# Substitutions in a nanobody modelled against a bacterial DUF1810 protein

The nanobody covered a surface of a bacterial DUF1810 domain-containing protein formed by short helical stretches and neighbouring loops, where aliphatic and aromatic side chains lay among charged ones. All structures and effects on binding described here were computed predictions, not measurements.

Target sequence: MEKFYSKEKQQKYSVIGIEFEEIPLQRFIAGHSGGIPLCSGYETALDEIRAGFKSSHWIWYIFPQLKGLTSDTVTEYYALDGRKEAEEFLNHEILGKRLAEISSALLGLENSDPVSVFGLVDAYKIRSCMTLFSEISDNDVFDRVLEKFCMGTKDEKTLEILR

Starting nanobody: QVQLVESGGGSVQPGESLRLSCQASGRISDFINMAWYRQAPGKQRELVARIWPGDITVYGDSAWGRFTISRDNTRNTVYLQMTSLNVEDTAVYYCNGHEPDPSNPEILLDYWGRGTQVTVSS

The predicted pose of the binder on its target:
Amino acid sequence: MEKFYSKEKQQKYSVIGIEFEEIPLQRFIAGHSGGIPLCSGYETALDEIRAGFKSSHWIWYIFPQLKGLTSDTVTEYYALDGRKEAEEFLNHEILGKRLAEISSALLGLENSDPVSVFGLVDAYKIRSCMTLFSEISDNDVFDRVLEKFCMGTKDEKTLEILR
Amino acid sequence: QVQLVESGGGSVQPGESLRLSCQASGRISDFINMAWYRQAPGKQRELVARIWPGDITVYGDSAWGRFTISRDNTRNTVYLQMTSLNVEDTAVYYCNGHEPDPSNPEILLDYWGRGTQVTVSS
Repeated sequence: MEKFYSKEKQQKYSVIGIEFEEIPLQRFIAGHSGGIPLCSGYETALDEIRAGFKSSHWIWYIFPQLKGLTSDTVTEYYALDGRKEAEEFLNHEILGKRLAEISSALLGLENSDPVSVFGLVDAYKIRSCMTLFSEISDNDVFDRVLEKFCMGTKDEKTLEILR
Repeated sequence: QVQLVESGGGSVQPGESLRLSCQASGRISDFINMAWYRQAPGKQRELVARIWPGDITVYGDSAWGRFTISRDNTRNTVYLQMTSLNVEDTAVYYCNGHEPDPSNPEILLDYWGRGTQVTVSS
């Protein structure tokens, strides 16, 4: 854990310990819209997946994971607060449908190597996301992505948080 | 390091309006979101409003229908337009923003201004 003290003494900020319970699903809508700096929206993310290569930044709000898996505060900002928020995401008319659509696009690729599609770090995020939604959704697309890209292996930390 | 500086606070009578401004020393287009919070004496700090790029907004219960958050990227400023002010709106109002750390983009920096006093009294 690192603490930073503002040189102005009047501004204070923390690298760790940001509270996110008050930040609703609108954070995902903002990401999907393409307005987040240095990042891409949903349409670009879908195009890149269909082309077989993630070339811009969007993983956190397109393929979210549960809170508690990492200390990275950008990842935790977008992370879902337990089963309840994950179900809200899945049942959201826009967010849930888009998650299913882009996951189905992955199944359409000839390539089954997640590192070549996402890079190493984001490949782990995909496994965490697919594990989460395979546990709470009746749609089998998430299990099929796990089988295609992750040899059917689930993220044990995600399973522990869900139980 | 970005500095957030609030202005526009002051003393007003019930029913009047104020517009608060939050000027950033850097580009607010680099922020994931920006917000106004307030803290009345003896109370916990509470969210007033938050804005994301694309003018996506949320409001706290006390602000709903009376306050409007907006942003101007060219002026690097976030505004809070307050109308129909009442005594319970007396508080220090703080500007807040979140920005990914340029040297480690997995870290989210949490910036706060010093606050500006708003006093509503007859």

Residues are numbered sequentially along each chain, without an antibody numbering scheme. Substitutions were always in the binder, and each round was built on and compared with the best design so far, called the reference.

## Round 1: Pro105→Ile

Pro105, in CDR3, only grazed target Val74. According to the model, Pro105→Ile likely enhanced binding, and the variant became the reference. In an adjusted pose, Ile105 lay against target Leu38, His57 and Trp60. A branched hydrophobic side chain probably covered this ring-rich patch better than the compact proline.

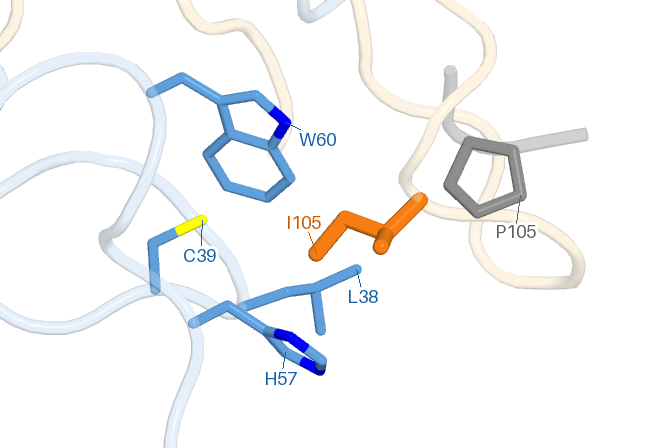
Pro105→Ile near target Leu38, Cys39, His57 and Trp60, with the old side chain gray, the new one orange and target residues blue. The close-ups each come from a single predicted structure, whose polar contacts are dashed; the text goes by what most predictions agree on, which may be fewer bonds.

## Round 2: Arg50→Gly

Arg50, in CDR2, hydrogen-bonded to the backbone of target Glu22 and rested against Ile23. With Arg50→Gly, the binder was predicted to grip far less well, and arginine was retained. Glycine made no stable contact, and the pose moved, costing contacts with target Gln26, Ile29 and Thr73. The long arginine may therefore have helped position the wider interface.

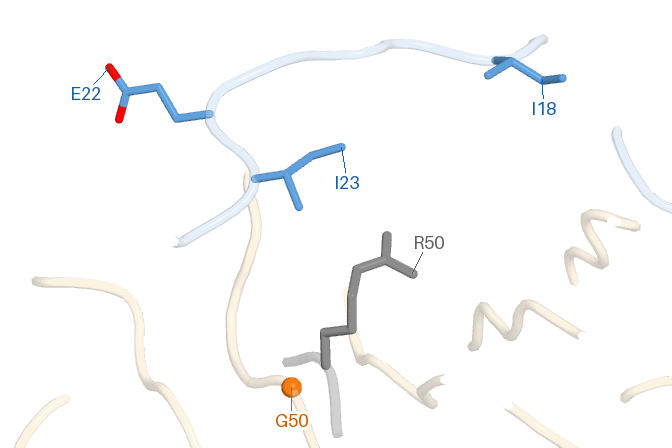
Arg50→Gly near target Ile18, Glu22 and Ile23.

## Round 3: Leu108→Ile

Leu108, in CDR3, lay against target Thr73, Val74 and Tyr77, and its backbone hydrogen-bonded to Thr73. The model suggested that Leu108→Ile left affinity lower than before, so leucine stayed. Isoleucine kept all these partners in a shifted pose, leaving the loss unexplained by contacts. Branching nearer the backbone may have fitted less comfortably.

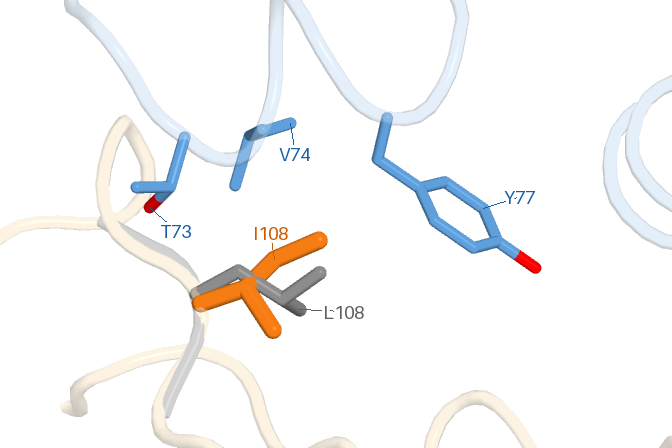
Leu108→Ile near target Thr73, Val74 and Tyr77, with the old binder superposed on the new pose.

## Round 4: Glu106→Leu

Glu106, in CDR3, formed a salt bridge with target Lys125, hydrogen bonds with Trp60 and Thr75, and backbone hydrogen bonds with Thr73 and Val74. It also sat near the target's like-charged Asp72 and Asp122. The computed verdict on Glu106→Leu was a large loss, and it was discarded. The model could no longer place the binder reliably. Leucine offers neither charge nor side-chain hydrogen bonds, which apparently mattered more than any repulsion from the aspartates.

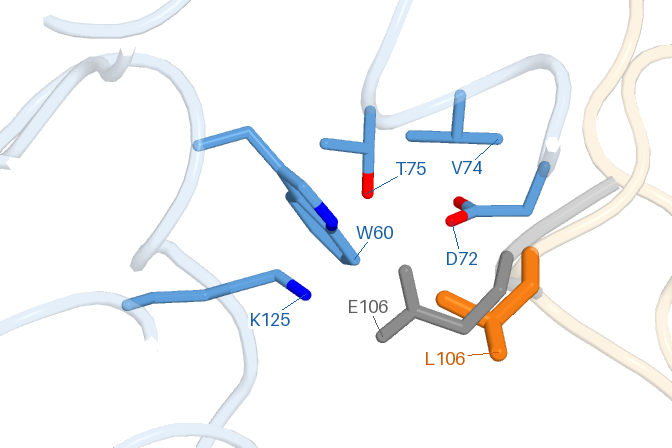
Glu106→Leu near target Trp60, Asp72, Val74, Thr75 and Lys125.

## Round 5: Trp52→Tyr

Trp52, in CDR2, covered target Gln26, Arg27 and Ala30 and hydrogen-bonded to Tyr77. By the model's account, Trp52→Tyr likely diminished binding greatly, and the reference stood. No dependable binding pose emerged. Tyrosine's smaller ring and differently placed donor probably could not both cover the helix and reach Tyr77.

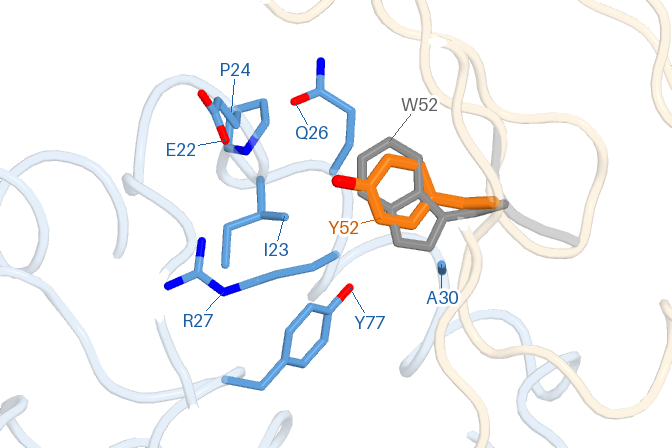
Trp52→Tyr near target Gln26, Arg27, Ala30 and Tyr77, with the variant superposed on the earlier pose.

## Round 6: Pro100→Ile

Pro100, in CDR3, made only glancing contact with target Pro37. With Pro100→Ile, the modelled grip was far better, and this variant became the reference. As the pose adjusted, Ile100 met target Leu38 and Val74, while binder Glu106 lost its packing against target Trp60. Added nonpolar contact plausibly drove the gain, although removing proline may also have freed the loop.

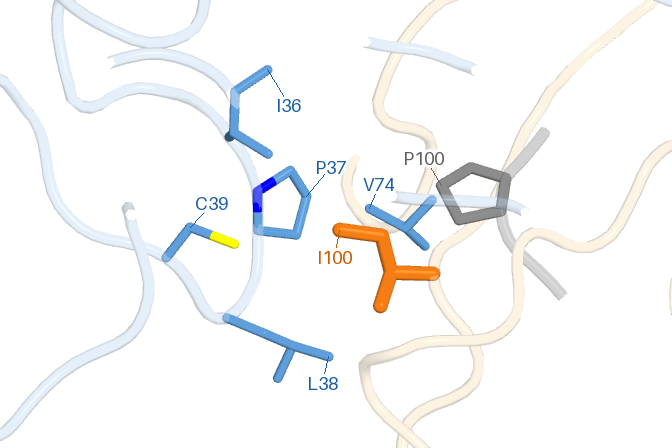
Pro100→Ile near target Ile36, Pro37, Leu38, Cys39 and Val74.

## Round 7: Val58→Tyr

Val58, in CDR2, touched target Pro24 and Gln26. The model put affinity after Val58→Tyr about where it had been, and valine was kept. Tyrosine had the same partners. In the shifted pose, binder Tyr37, Leu47 and Arg50 picked up contacts with target Glu22, without evident benefit. The site seemed to accommodate extra bulk without rewarding it.

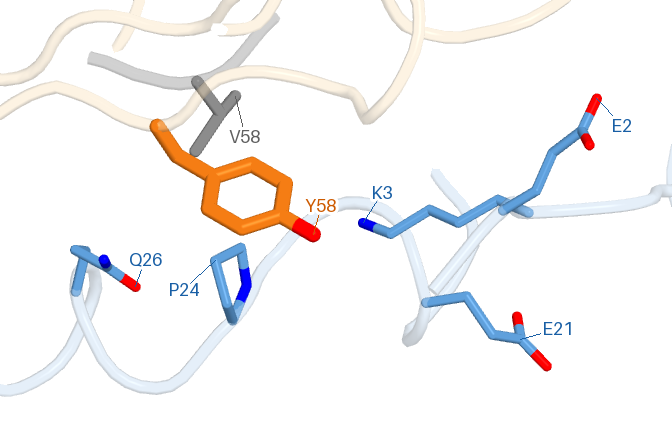
Val58→Tyr near target Glu21, Pro24 and Gln26.

## Round 8: Ile32→Leu, Pro53→Val and Leu108→Val

Ile32, in CDR1, contacted target Ile36 and Tyr77, and Pro53, in CDR2, contacted Gly35. Leu108 lay against target Phe20, Thr73, Val74 and Tyr77. The predicted result was a large loss, and the set was dropped. The binder adopted a different pose, with Leu32 on target Leu120 and Tyr124, Val53 on Tyr124 and Arg127, and Val108 scarcely engaged. Round 3 made early branching at position 108 a suspect, but no substitution was isolated.

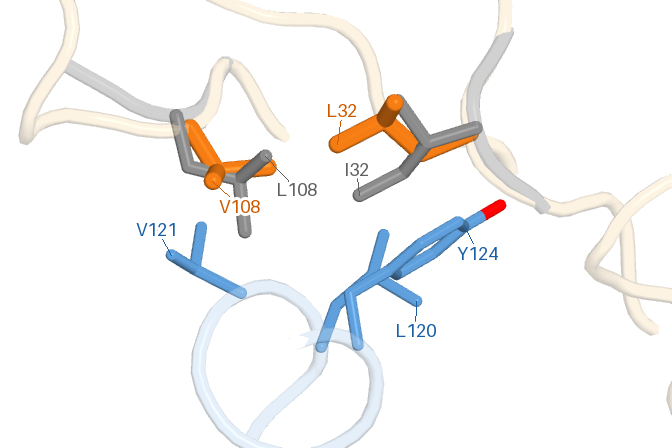
Leu108→Val and Ile32→Leu near target Leu120, Val121 and Tyr124, with the old binder superposed on the new pose.

## Round 9: Ile107→Ser

Ile107, in CDR3, only brushed target Thr73 and Val74. The model indicated that Ile107→Ser likely had little effect on binding, and the reference was unchanged. Serine was similarly peripheral after a shift in pose, so hydrophobic bulk here presumably contributed little.

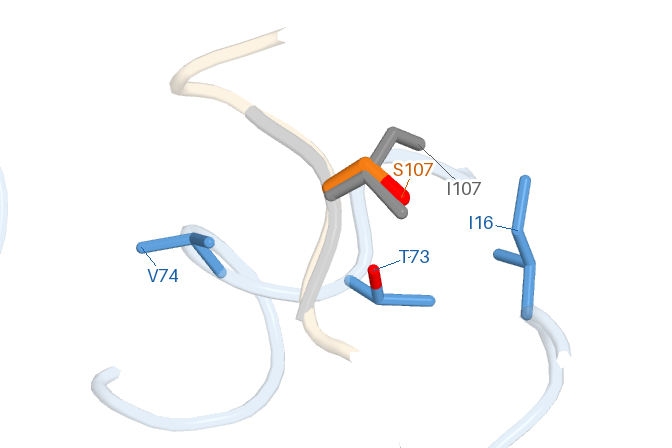
Ile107→Ser near target Ile16, Thr73 and Val74.

## Round 10: Ser29→Asp, Ile32→Phe and Asp110→Ile

In CDR1, Ser29 grazed target Pro37 and Ile32 met Ile36 and Tyr77, while Asp110, in CDR3, rested on target Ile18. With these substitutions, the binder was expected to grip far worse, and none was kept. Asp29 and Phe32 retained the old partners, but Ile110 had no lasting contact, and binder Trp52 lost its hydrogen bond to target Tyr77. The bulkier Phe32 might have disturbed that bond, though its role could not be separated from the others.

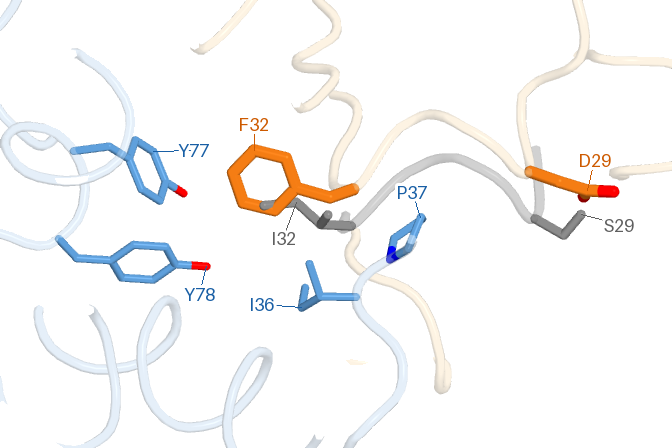
Ile32→Phe and Ser29→Asp near target Ile36, Pro37, Tyr77 and Tyr78.

## Round 11: Asp30→Asn, Asn33→Ile and Ile100→Met

In CDR1, Asp30 lightly touched target Pro37 and Asn33 hydrogen-bonded to Tyr77, while Ile100 contacted target Leu38 and Val74. The model suggested that the three substitutions left affinity far lower, and they were rejected. The binder's placement became uncertain. Isoleucine at position 33 could not supply a side-chain hydrogen bond, which was one plausible cause, but the flexible methionine or the lost charge could also have contributed.

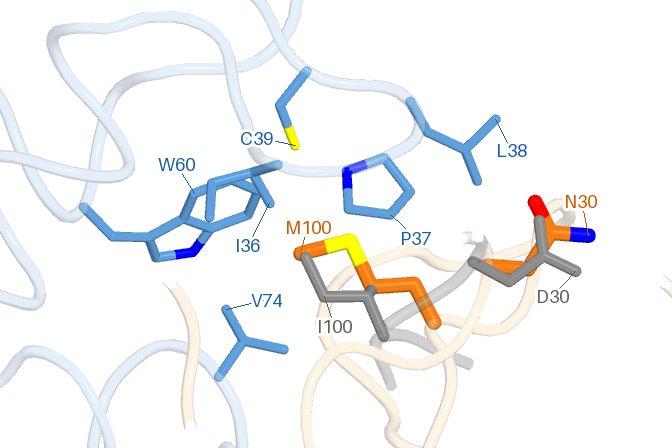
Ile100→Met and Asp30→Asn near target Pro37, Leu38, Trp60 and Val74.

## Round 12: Ile56→Thr, Ile100→Leu and Ile105→Leu

Ile56, in CDR2, lay along target Gln26, Ile29 and Ala30. Ile100 contacted target Leu38 and Val74, and Ile105 contacted Leu38, His57 and Trp60. The computed outcome was a large loss, so all three isoleucines stayed. Thr56 kept only Gln26, and both leucines lost Leu38. Nonpolar coverage thinned at two separate sites, which may explain the result without identifying which change mattered most.

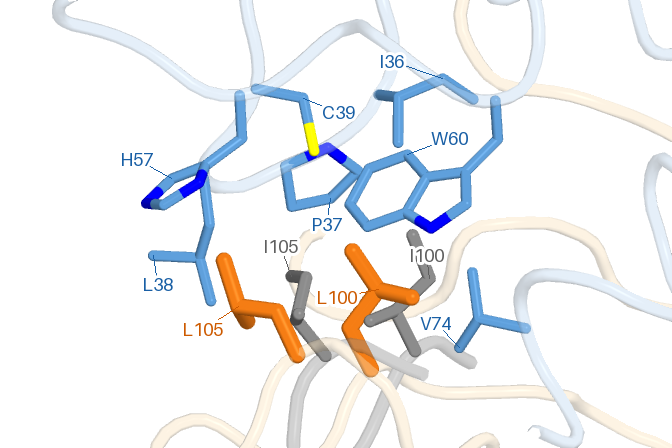
Ile105→Leu and Ile100→Leu near target Leu38, His57, Trp60 and Val74.

## Round 13: Pro53→Glu, Thr57→Ile and Leu108→Ile

Pro53 sat against target Gly35, and Thr57, also in CDR2, skimmed target Glu2 and Gln26. Leu108 occupied its site beside target Val74 and Tyr77. According to the model, the combination likely weakened binding severely, and it was set aside. No trustworthy pose was obtained. Leu108→Ile had been unfavourable alone, and a charge beside the target's Gly35 loop may have added to the cost.

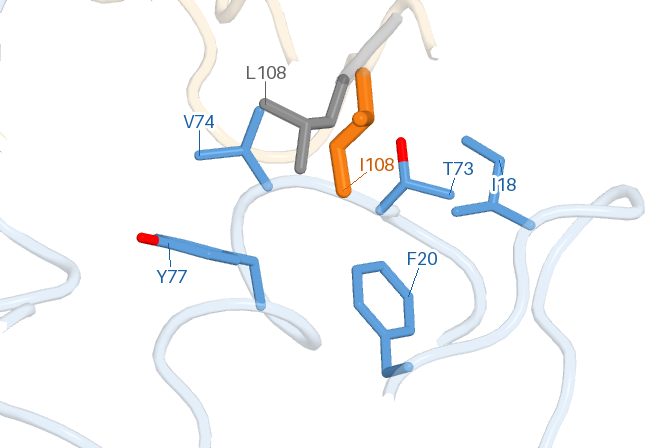
Leu108→Ile near target Phe20, Thr73, Val74 and Tyr77, with the variant superposed on the earlier pose.

## Round 14: Ile32→Phe, Trp52→Gln and Glu106→Phe

Ile32 and Trp52 both engaged target Tyr77, with Trp52 also spanning Ile23, Gln26, Arg27 and Ala30. Glu106 held its polar network around target Lys125. With all three replaced, the predicted grip was far worse, and the reference stood. The model did not settle on a pose. This agreed with rounds 4 and 5, since both the indole and the carboxylate were removed, but revealed little about Phe32.

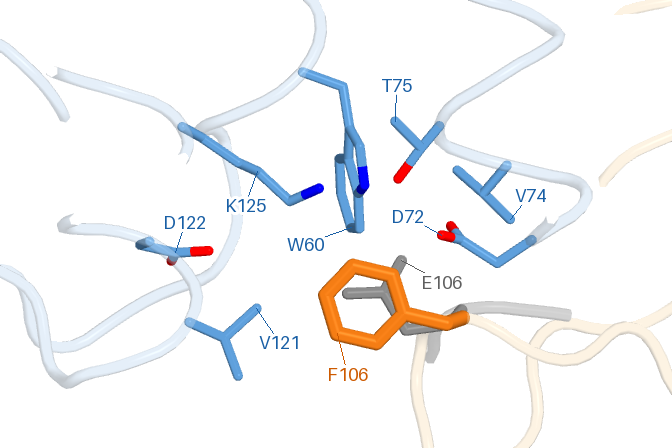
Glu106→Phe near target Trp60, Asp72, Thr75, Asp122 and Lys125.

## Round 15: Ile56→Pro, Leu108→Tyr and Asp110→Tyr

Ile56 covered the target helix around Ile29, Leu108 met target Phe20, Thr73, Val74 and Tyr77, and Asp110 touched target Ile18. The model placed affinity after these substitutions far below the reference, and they were not carried forward. No convincing pose remained. Proline may have distorted CDR2, or the tyrosines may have crowded the interface, but contacts were unavailable to decide.

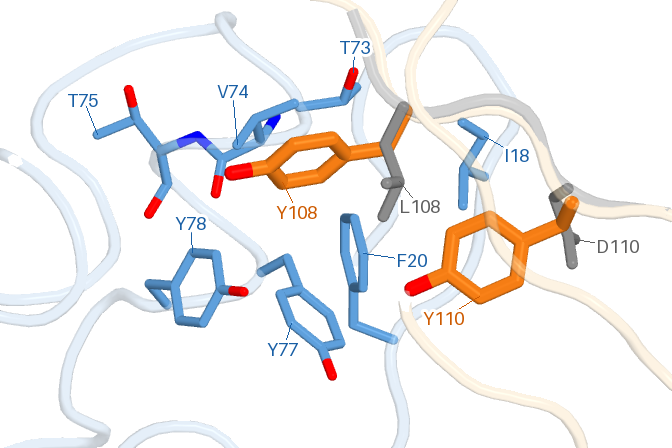
Leu108→Tyr and Asp110→Tyr near target Ile18, Phe20, Val74 and Tyr77, with the variant superposed on the earlier pose.

## Round 16: Ile32→Leu, Asn33→Asp and Ile107→Ser

Ile32 contacted target Ile36 and Tyr77, Asn33 hydrogen-bonded to Tyr77, and Ile107 brushed target Thr73 and Val74. The predicted verdict was a gain, and the triple variant became the reference. Leu32 additionally reached target Tyr78, while Asp33 kept the hydrogen bond and also pressed against Tyr77. Ser107 remained marginal and had been neutral alone, so the CDR1 pair probably helped by fitting the tyrosines more closely, though neither could be credited individually. Leu32 had also appeared in round 8, with other companions and the opposite result.

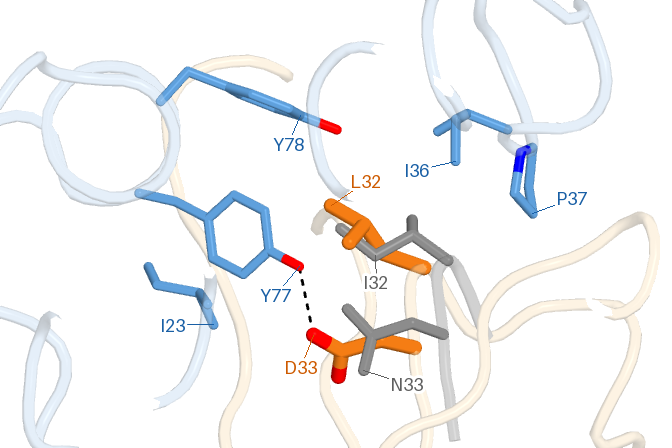
Ile32→Leu and Asn33→Asp near target Ile36, Pro37, Tyr77 and Tyr78.

## Round 17: Ile105→Val

Ile105 rested against target Leu38, His57 and Trp60. By the model's account, Ile105→Val likely left binding about the same, and isoleucine was retained. The shorter valine lost Leu38 but kept His57 and Trp60, suggesting that the two rings were this position's more important partners.

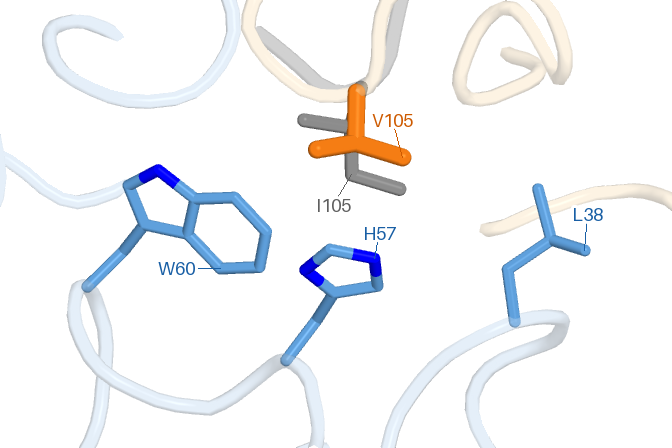
Ile105→Val near target Leu38, His57 and Trp60.

## The final design and the target's preferences

The best design was the round 16 variant, carrying Ile32→Leu, Asn33→Asp, Pro100→Ile, Pro105→Ile and Ile107→Ser. Its interface was modelled confidently, and it was predicted to bind far better than the starting nanobody.

Final sequence: QVQLVESGGGSVQPGESLRLSCQASGRISDFLDMAWYRQAPGKQRELVARIWPGDITVYGDSAWGRFTISRDNTRNTVYLQMTSLNVEDTAVYYCNGHEIDPSNIESLLDYWGRGTQVTVSS

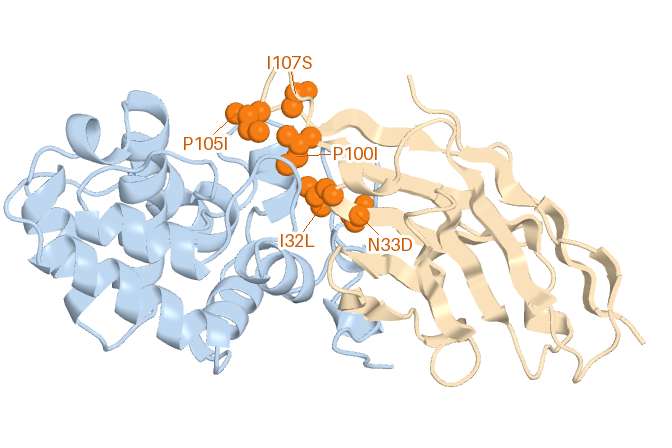
The final complex, with the target pale blue, the binder pale orange and side chains that differ from the start shown as orange spheres.

The predictions favoured a binder with Glu106 bonded to target Lys125, Trp60 and Thr75, Trp52 spanning Gln26 to Ala30 and reaching Tyr77, and Arg50 beside Glu22 and Ile23. Around these, they favoured branched hydrophobic side chains: isoleucine at position 100 against target Val74, isoleucine or valine at 105 against His57 and Trp60, and leucine at 108 against Thr73, Val74 and Tyr77. With less direct evidence, they supported Ile56 on the target helix and Leu32 with the hydrogen-bonding Asp33 at the target's Tyr77 and Tyr78.

Binder positions 58 and 107 tolerated the alternatives tried. The predictions argued against making position 106 nonpolar, shrinking Trp52, removing the Arg50 side chain, or keeping proline at 100 and 105. They also cautioned against treating similar hydrophobic residues as interchangeable, since even isoleucine was a poorer choice than leucine at position 108.